A Two-Helix Minibinder for an S1 Motif Protein

The surface our binder covers is a stretch of strands and neighboring loops on a eukaryotic S1 motif domain-containing protein, where nonpolar side chains mingle with charged ones. The binder, 65 residues long, lays two helices across it. All structures and outcomes here are computed from models, not measured.

The target: MNTKNIVTPGQRLGFAQDYVAGPGTYVRGNLLYASVVGMKRVSKQTAEGETLVLTVSREKQQSAIPEVCSLITGKVIRITPKEAVVSIMVVDNSPCKEDFQGIIRQQDVRATERDKVKIHESFRPGDIIRAEVISLGDARSYYLSTAKNELGVIYAQSIEGAAMIPISWQEMQCTKTKAIELRKCAKPF

The starting binder: GSSSEESERILKKLQKAAENLEKLLSRLERMVKRGSSGEDVIEVFSKIDKAWAEIFKLSQEYMKS

Structure prediction before any mutation:
């Protein structure tokens, strides 16, 4: 990205006779100015015309859409014996404004002894987790995995409502009572 | 001090660190719901990653104490 195209409010962009003022610009006298911080761009008003339009726009932050291999951060909203349902908040490093949900199935919780996984010993409603999208589901629904060591619970509260700390890959300890609860814990990168 | 006193000091640091992480996560959730810019979310997310790494490091120290 060439920083020479980044402009700030009040910066002179050119003459009003040379350009039509587009979004993010305003005319004052015979000059165009930026009205926002952003990238200045010149484009044609029409495909056949020679009229040039000057725009300034912020680099658009599109609402992230989960894709296979995306890393997500989400909140467990409910569990059943076969799966945990996750409300997706962040996809990679971008906010997810849509109501996307993820499903972590029993076989996708960890890499080993997959048939012996118990969902209620891995996740609880309210847990914050890191997971990877492994396949697309139905509308706004995705299948997730925490099988990699770096994936899993990053924040959880105990039954007492106090914060817990990870003490192993499968155990968290309440900071208030020292009681141990089972979770599939994420290991930091 | 004694190892028990050291363990309690580390646990108190862990409790404070966990509370900080909770505040950051609450902030993240609100920012996402209100449609905050990706730049703002990235900044908070970076702080969350650092907070989690700190908790993990302190947890290892606690287990040794």
């Amino acid at each position: 990205m060439n920083t020479k195209n980044i402009v700030t409010p009040g910066q002179r962009l050119g003459f009003a006779q040379d350009y039509v003022a587009g979004p993010g610009t305003y005319v004052r006298g015979n000059l165009l100015y930026a009205s926002v911080v952003g990238m200045k761009r010149v484009s044609k008003q029409t495909a056949e015309g020679e009229t040039l339009v000057l725009t300034v726009s912020r680099e658009k932050q599109q609402s992230a859409i989960p894709e296979v291999c995306s890393l997500i951060t989400g909140k467990v909203i409910r569990i059943t014996p076969k799966e945990a349902v996750v409300s997706i908040m962040v996809v990679d490093n971008s906010p997810c404004k849509e109501d996307f949900q993820g499903i972590i199935r029993q076989q996708d919780v960890r890499a080993t002894e997959r048939d012996k996984v118990k969902i209620h010993e891995s996740f609880r409603p309210g847990d914050i987790i890191r997971a990877e999208v492994i396949s697309l589901g139905d509308a706004r629904s995705y299948y997730l995995s925490t099988a990699k060591n770096e994936l899993g619970v990053i924040y959880a509260q105990s039954i007492e409502g106090a914060a817990m700390i990870p003490i192993s890959w499968q155990e968290m300890q309440c900071t208030k009572t020292k009681a141990i609860e089972l979770r599939k814990c994420a290991k930091p990168f | 001090g004694s190892s028990s006193e050291e363990s309690e000091r580390i646990l108190k640091k862990l409790q404070k660190a966990a509370e900080n992480l909770e505040k950051l996560l609450s902030r993240l959730e609100r920012m996402v719901k209100r449609g905050s810019s990706g730049e703002d979310v990235i900044e908070v997310f970076s702080k969350i990653d650092k907070a989690w790494a700190e908790i993990f490091k302190l947890s290892q120290e606690y287990m040794k104490s």

Each trial makes one or two swaps in the template, meaning the best design so far, and is compared with it.

1. Q: Do leucine 21 to phenylalanine and leucine 28 to isoleucine together raise, lower or preserve binding?

A: They are predicted to lower it. In the template, these first-helix leucines rest against the target's Tyr155 and Val90, respectively. The variant cannot be placed reliably, so we have no new contacts to read. A bulkier ring or a branch nearer the backbone may fit poorly, but we cannot tell which swap matters. Both leucines stay.

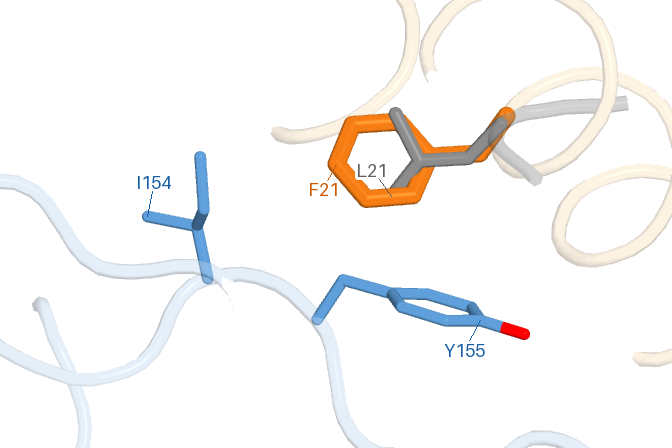
Leucine 21 to phenylalanine near the target's Ile154 and Tyr155, with the old side chain gray, the new one orange and target residues blue. Throughout, dashed lines are the polar contacts of just the one model drawn; the discussion ignores those that don't recur across predictions.

2. Q: Will the target be bound less tightly after leucine 11 to methionine?

A: No, the prediction is tighter binding. On the first helix, Leu11 only grazes the target's Ile165, Thr175 and Lys178, whereas methionine settles against the last two. Its longer, flexible chain probably bridges the gap, and the design improves even though the binder's Glu8 loses its salt bridge to Lys178. Met11 enters the template.

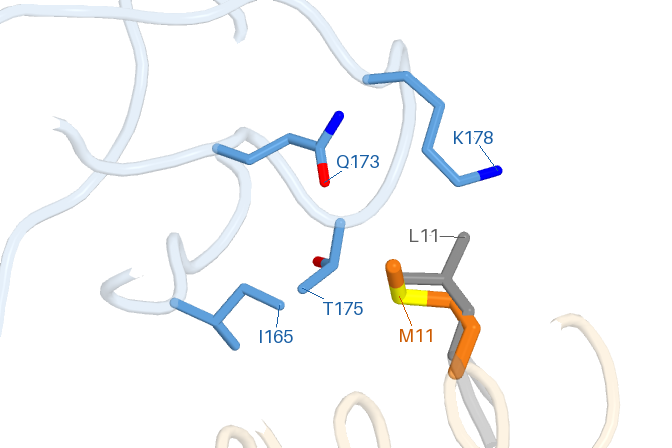
Leucine 11 to methionine, with the target's Ile165, Thr175 and Lys178.

3. Q: Could valine 32 to alanine cost the binder some of its grip?

A: Yes, the modelled grip loosens. Val32, late in the first helix, lightly touches the target's Met89, Pro95 and Cys96. Alanine brushes Met89, Pro95 and Lys97. Such faint contacts explain little, though valine's extra carbons may provide useful nonpolar cover. We keep valine.

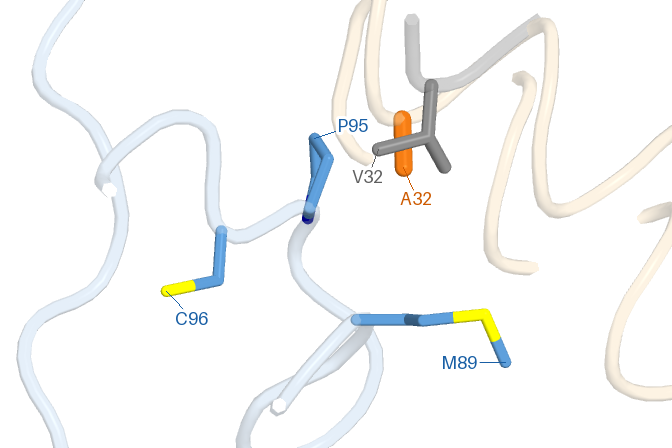
Valine 32 to alanine, with the target's Met89, Pro95 and Cys96.

4. Q: What does methionine 11 to tyrosine do to the strength of the complex?

A: It is expected to weaken it. Tyrosine keeps contact with the target's Lys178, gains Ile165 and hydrogen-bonds to the backbone of Cys174, but gives up Thr175. On the second helix, Ile55 gains contact with the target's Pro166, while Ser59 and Phe45 lose packing against Pro166 and Asn93, respectively. Perhaps a rigid ring shifts the binder where a flexible chain adapts. Met11 remains.

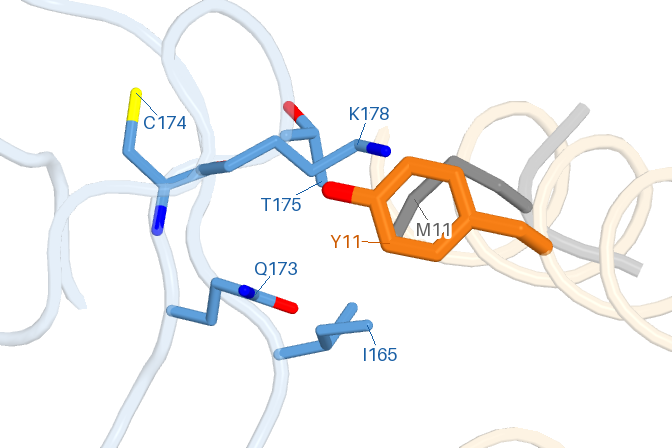
Methionine 11 to tyrosine, with the target's Ile165, Cys174, Thr175 and Lys178.

5. Q: How does valine 32 to tryptophan alter the interaction?

A: The predicted interaction is diminished. Where valine makes glancing contacts, tryptophan presses against the target's Met89 and hydrogen-bonds to the backbone of Cys96. Yet the binder's distant Met11 loses Lys178, even as Ile55 gains Pro166. Since alanine also does worse, this spot seems to suit a medium-sized side chain, and valine stays.

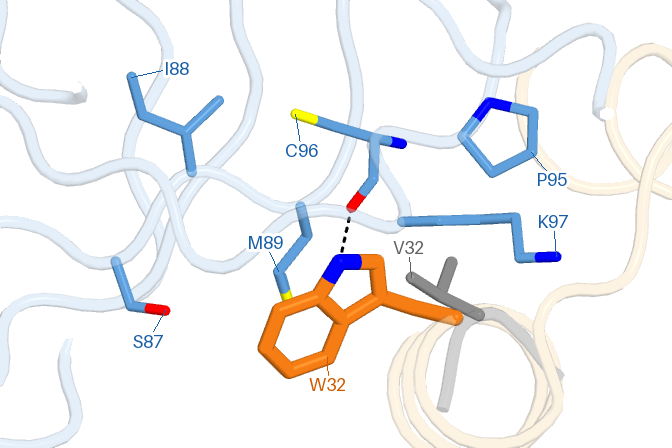
Valine 32 to tryptophan, with the target's Met89, Pro95 and Cys96.

6. Q: Would the glutamate 29 to arginine variant bind better or worse than the template?

A: Worse, by prediction. Glu29, on the first helix, forms a salt bridge with the target's Lys75 and leans on Met89. Arginine loses both and puts a positive charge near that lysine, presumably turning attraction into repulsion. Glutamate is retained.

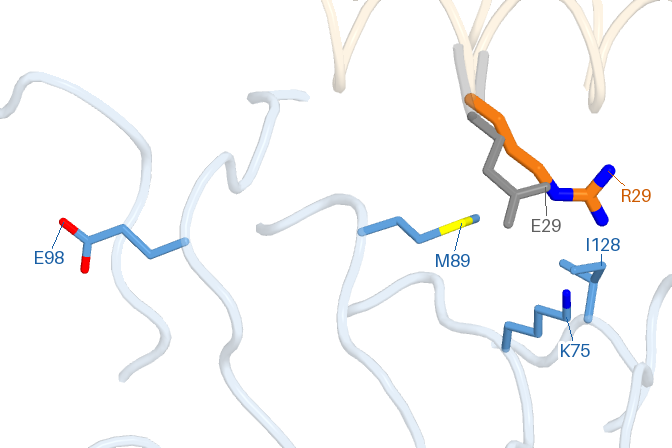
Glutamate 29 to arginine, with the target's Lys75 and Met89.

7. Q: Does leucine 25 to alanine raise, lower or preserve binding?

A: It lowers predicted binding. From the middle of the first helix, Leu25 lies against the target's Ile128 and Tyr155; alanine scarcely reaches Ile128. The binder also loses Glu22's hydrogen bond to Tyr155 and Met11's contact with Thr175. Leucine likely fills a nonpolar space and steadies the helix, and it stays.

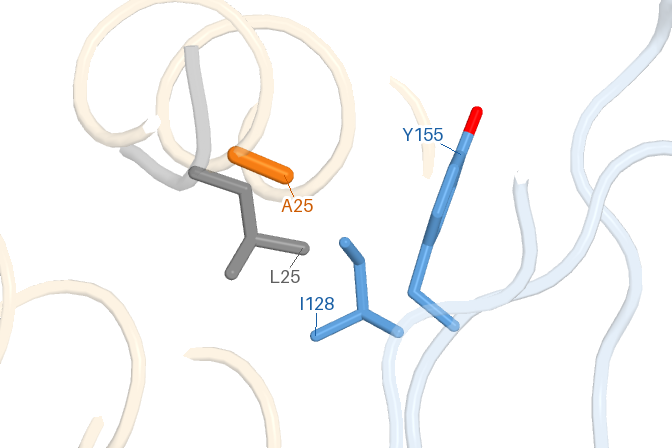
Leucine 25 to alanine, with the target's Ile128 and Tyr155.

8. Q: Will the target be bound less tightly after isoleucine 55 to methionine?

A: No, about equally tightly in the model. Ile55, on the second helix, skims the target's Ile165 and Pro166, and methionine skims Ile154, Met164 and Pro166. One loose nonpolar contact apparently serves as well as another. The template is unchanged.

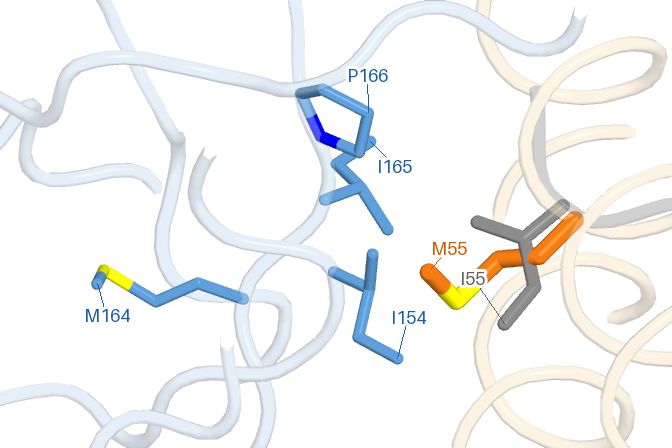
Isoleucine 55 to methionine, with the target's Ile154, Met164, Ile165 and Pro166.

9. Q: Could leucine 28 to lysine cost the binder some of its grip?

A: Yes, the predicted grip loosens greatly. Leu28 sits against the target's Val90, and with lysine no trustworthy arrangement of the complex emerges. A plausible reason is the cost of pulling a charge out of water and onto a nonpolar patch. We keep leucine.

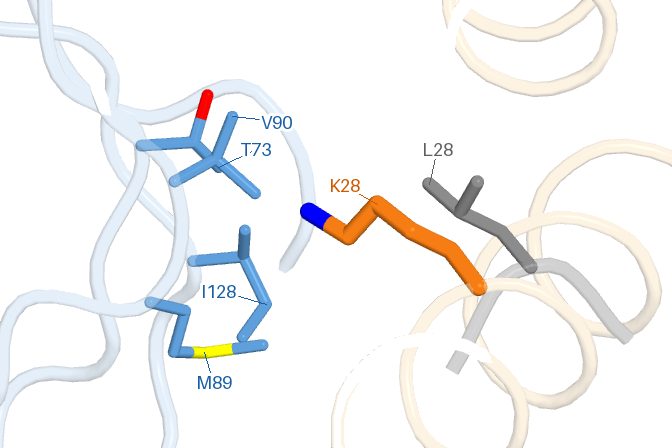
Leucine 28 to lysine, with the target's Thr73, Met89, Val90 and Ile128.

10. Q: What do glutamate 29 to lysine and serine 59 to asparagine do to the strength of the complex?

A: They are predicted to weaken it severely. In the template, Glu29 pairs with the target's Lys75, and Ser59, late in the second helix, hydrogen-bonds to the backbone of Pro166. The variant's position is too uncertain to reveal new contacts. Charge repulsion would agree with trial 6, but asparagine may contribute too. Neither swap is kept.

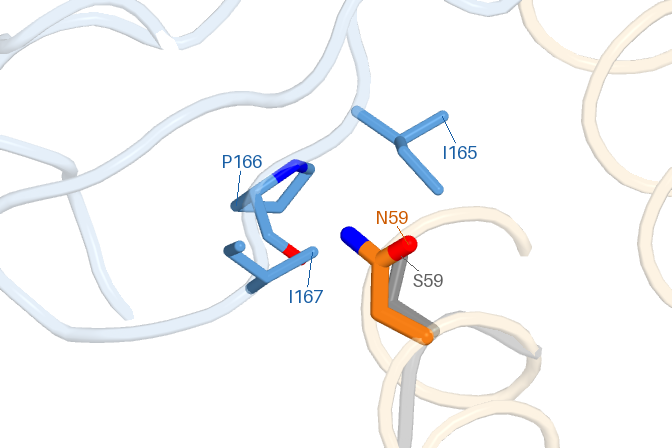
Serine 59 to asparagine, with the variant laid onto the template's pose beside the target's Ile165, Pro166 and Ile167.

11. Q: How does phenylalanine 56 to tryptophan alter the interaction?

A: The computed interaction is greatly enhanced. Phe56, on the second helix, meets the target's loop residues Lys187 and Pro188. Tryptophan keeps these, adds Pro166, Cys185 and Ala186, and hydrogen-bonds to the Ala186 backbone. The binder's Trp52 now bonds to that backbone too and Ile55 gains Pro166, although Phe45 and Ser59 lose some packing. The larger ring probably suits this loop by offering both a broad face and an NH donor, which phenylalanine lacks. Trp56 joins the template.

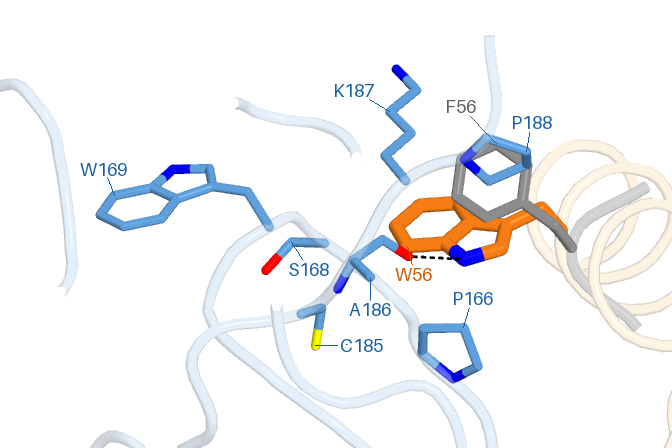
Phenylalanine 56 to tryptophan, with the target's Pro166, Cys185, Ala186, Lys187 and Pro188.

12. Q: Would a variant with tryptophan 52 to glutamate and serine 59 to isoleucine bind better or worse than the template?

A: The model says worse. Trp52, one turn from Trp56, covers the target's Ile154, Ala186, Lys187 and Pro188 and bonds to the Ala186 backbone. Glutamate trades all this for a salt bridge with Arg130. Isoleucine touches Pro166 but cannot make serine's hydrogen bond, and several contacts shift elsewhere. The new charge pair seemingly cannot repay these losses, though the two swaps are not separated. Both are dropped.

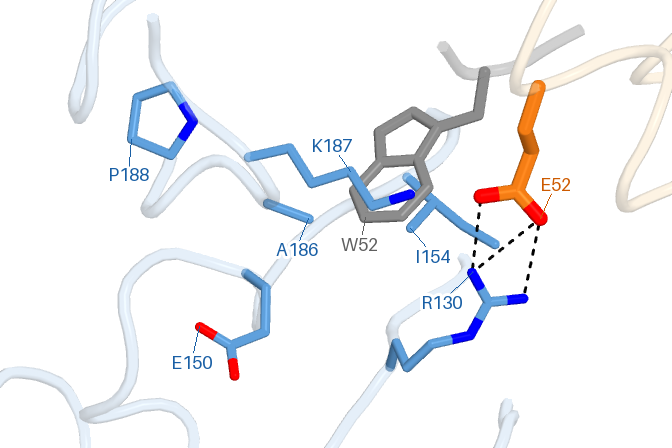
Tryptophan 52 to glutamate, with the target's Arg130, Ile154, Ala186 and Pro188.

13. Q: Do glycine 38 to asparagine and isoleucine 42 to lysine raise, lower or preserve binding?

A: They raise predicted binding. Both sit early in the second helix. Gly38 hardly reaches the target's Asn93 and Pro95, whereas asparagine rests against Pro95. Lysine makes lighter contact with Asn93 than isoleucine does, and the binder's Trp52 gains Arg130. Polar side chains may suit this largely polar loop, but neither swap can take the credit alone. Both carry forward.

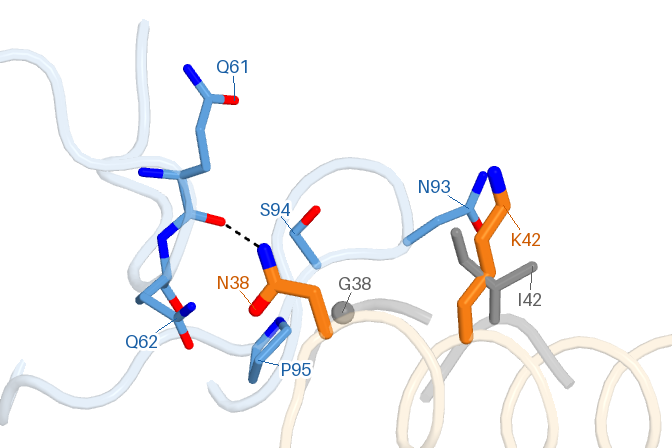
Glycine 38 to asparagine and isoleucine 42 to lysine, with the target's Asn93, Ser94 and Pro95.

14. Q: Will the target be bound less tightly after glutamine 15 to methionine and tryptophan 56 to methionine?

A: Yes, far less tightly in the prediction. On the first helix, Met15 touches the target's Thr175 as glutamine does. Met56 keeps Pro166, Lys187 and Pro188 but loses Ser168, Cys185, Ala186 and the backbone hydrogen bond. The binder's Trp52 loses its bond to Ala186 as well. Together with trial 11, this points toward position 56, without clearing the other swap. The template stands.

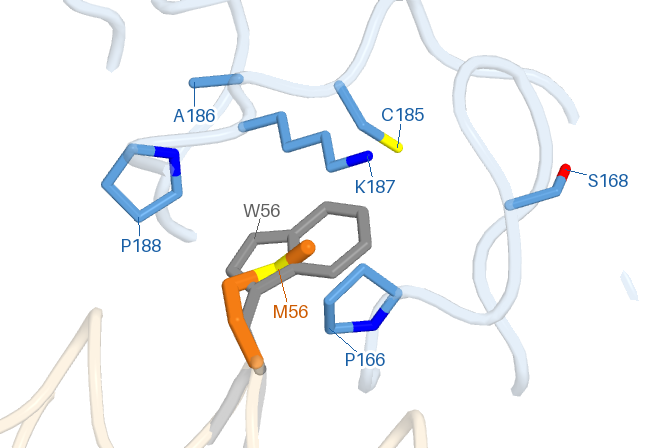
Tryptophan 56 to methionine, with the target's Pro166, Ser168, Cys185, Ala186, Lys187 and Pro188.

15. Q: Could phenylalanine 45 to asparagine and alanine 53 to valine cost the binder some of its grip?

A: No, the modelled grip tightens. On the second helix, Phe45 lies against the target's Thr73, Val90 and Asn93; asparagine instead hydrogen-bonds to Asn93 and Arg130. Ala53 just grazes Pro188, while valine nestles against Pro188 and Phe189. The binder's Asn38 gains a hydrogen bond to Ser94, though Leu21 and Trp52 lose some contacts. Each new side chain seems to match its surroundings, one polar and one nonpolar, but their shares are unknown. Both are kept.

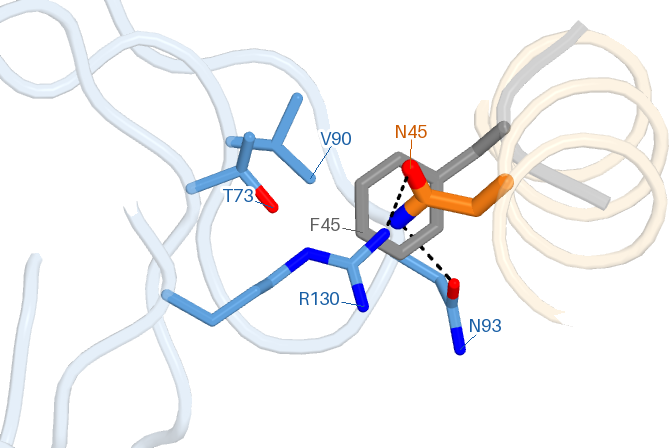
Phenylalanine 45 to asparagine, with the target's Thr73, Val90, Asn93 and Arg130.

This last template is the best overall, with a confidently modelled interface and predicted binding far better than at the start. It carries Met11, Asn38, Lys42, Asn45, Val53 and Trp56.

The final binder: GSSSEESERIMKKLQKAAENLEKLLSRLERMVKRGSSNEDVKEVNSKIDKAWVEIWKLSQEYMKS

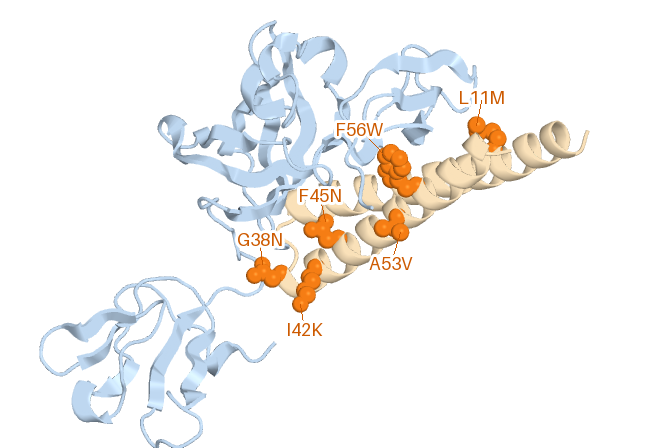
The whole final complex, with the target pale blue, the binder pale orange and side chains that differ from the start as orange spheres.

So what does this target want? On the binder's second helix, the predictions favor tryptophans at 52 and 56, covering the target's loop from Ala186 to Pro188 and bonding to its backbone. The best design adds valine at 53 beside Phe189, serine at 59 for the Pro166 backbone, and polar side chains at 38, 42 and 45 facing Asn93, Ser94 and Arg130, although these positions were changed only in paired swaps. Its Asp49, never varied, forms a salt bridge with Arg130.

On the first helix, the predictions favor flexible methionine at 11, leucines at 25 and 28 against the target's Ile128, Tyr155 and Val90, glutamate at 29 opposite Lys75, and medium-sized valine at 32. They argue against positive charge at 28 or 29, alanine at 25 or 32, and large rings at 11 or 32, even when the ring brings a new hydrogen bond.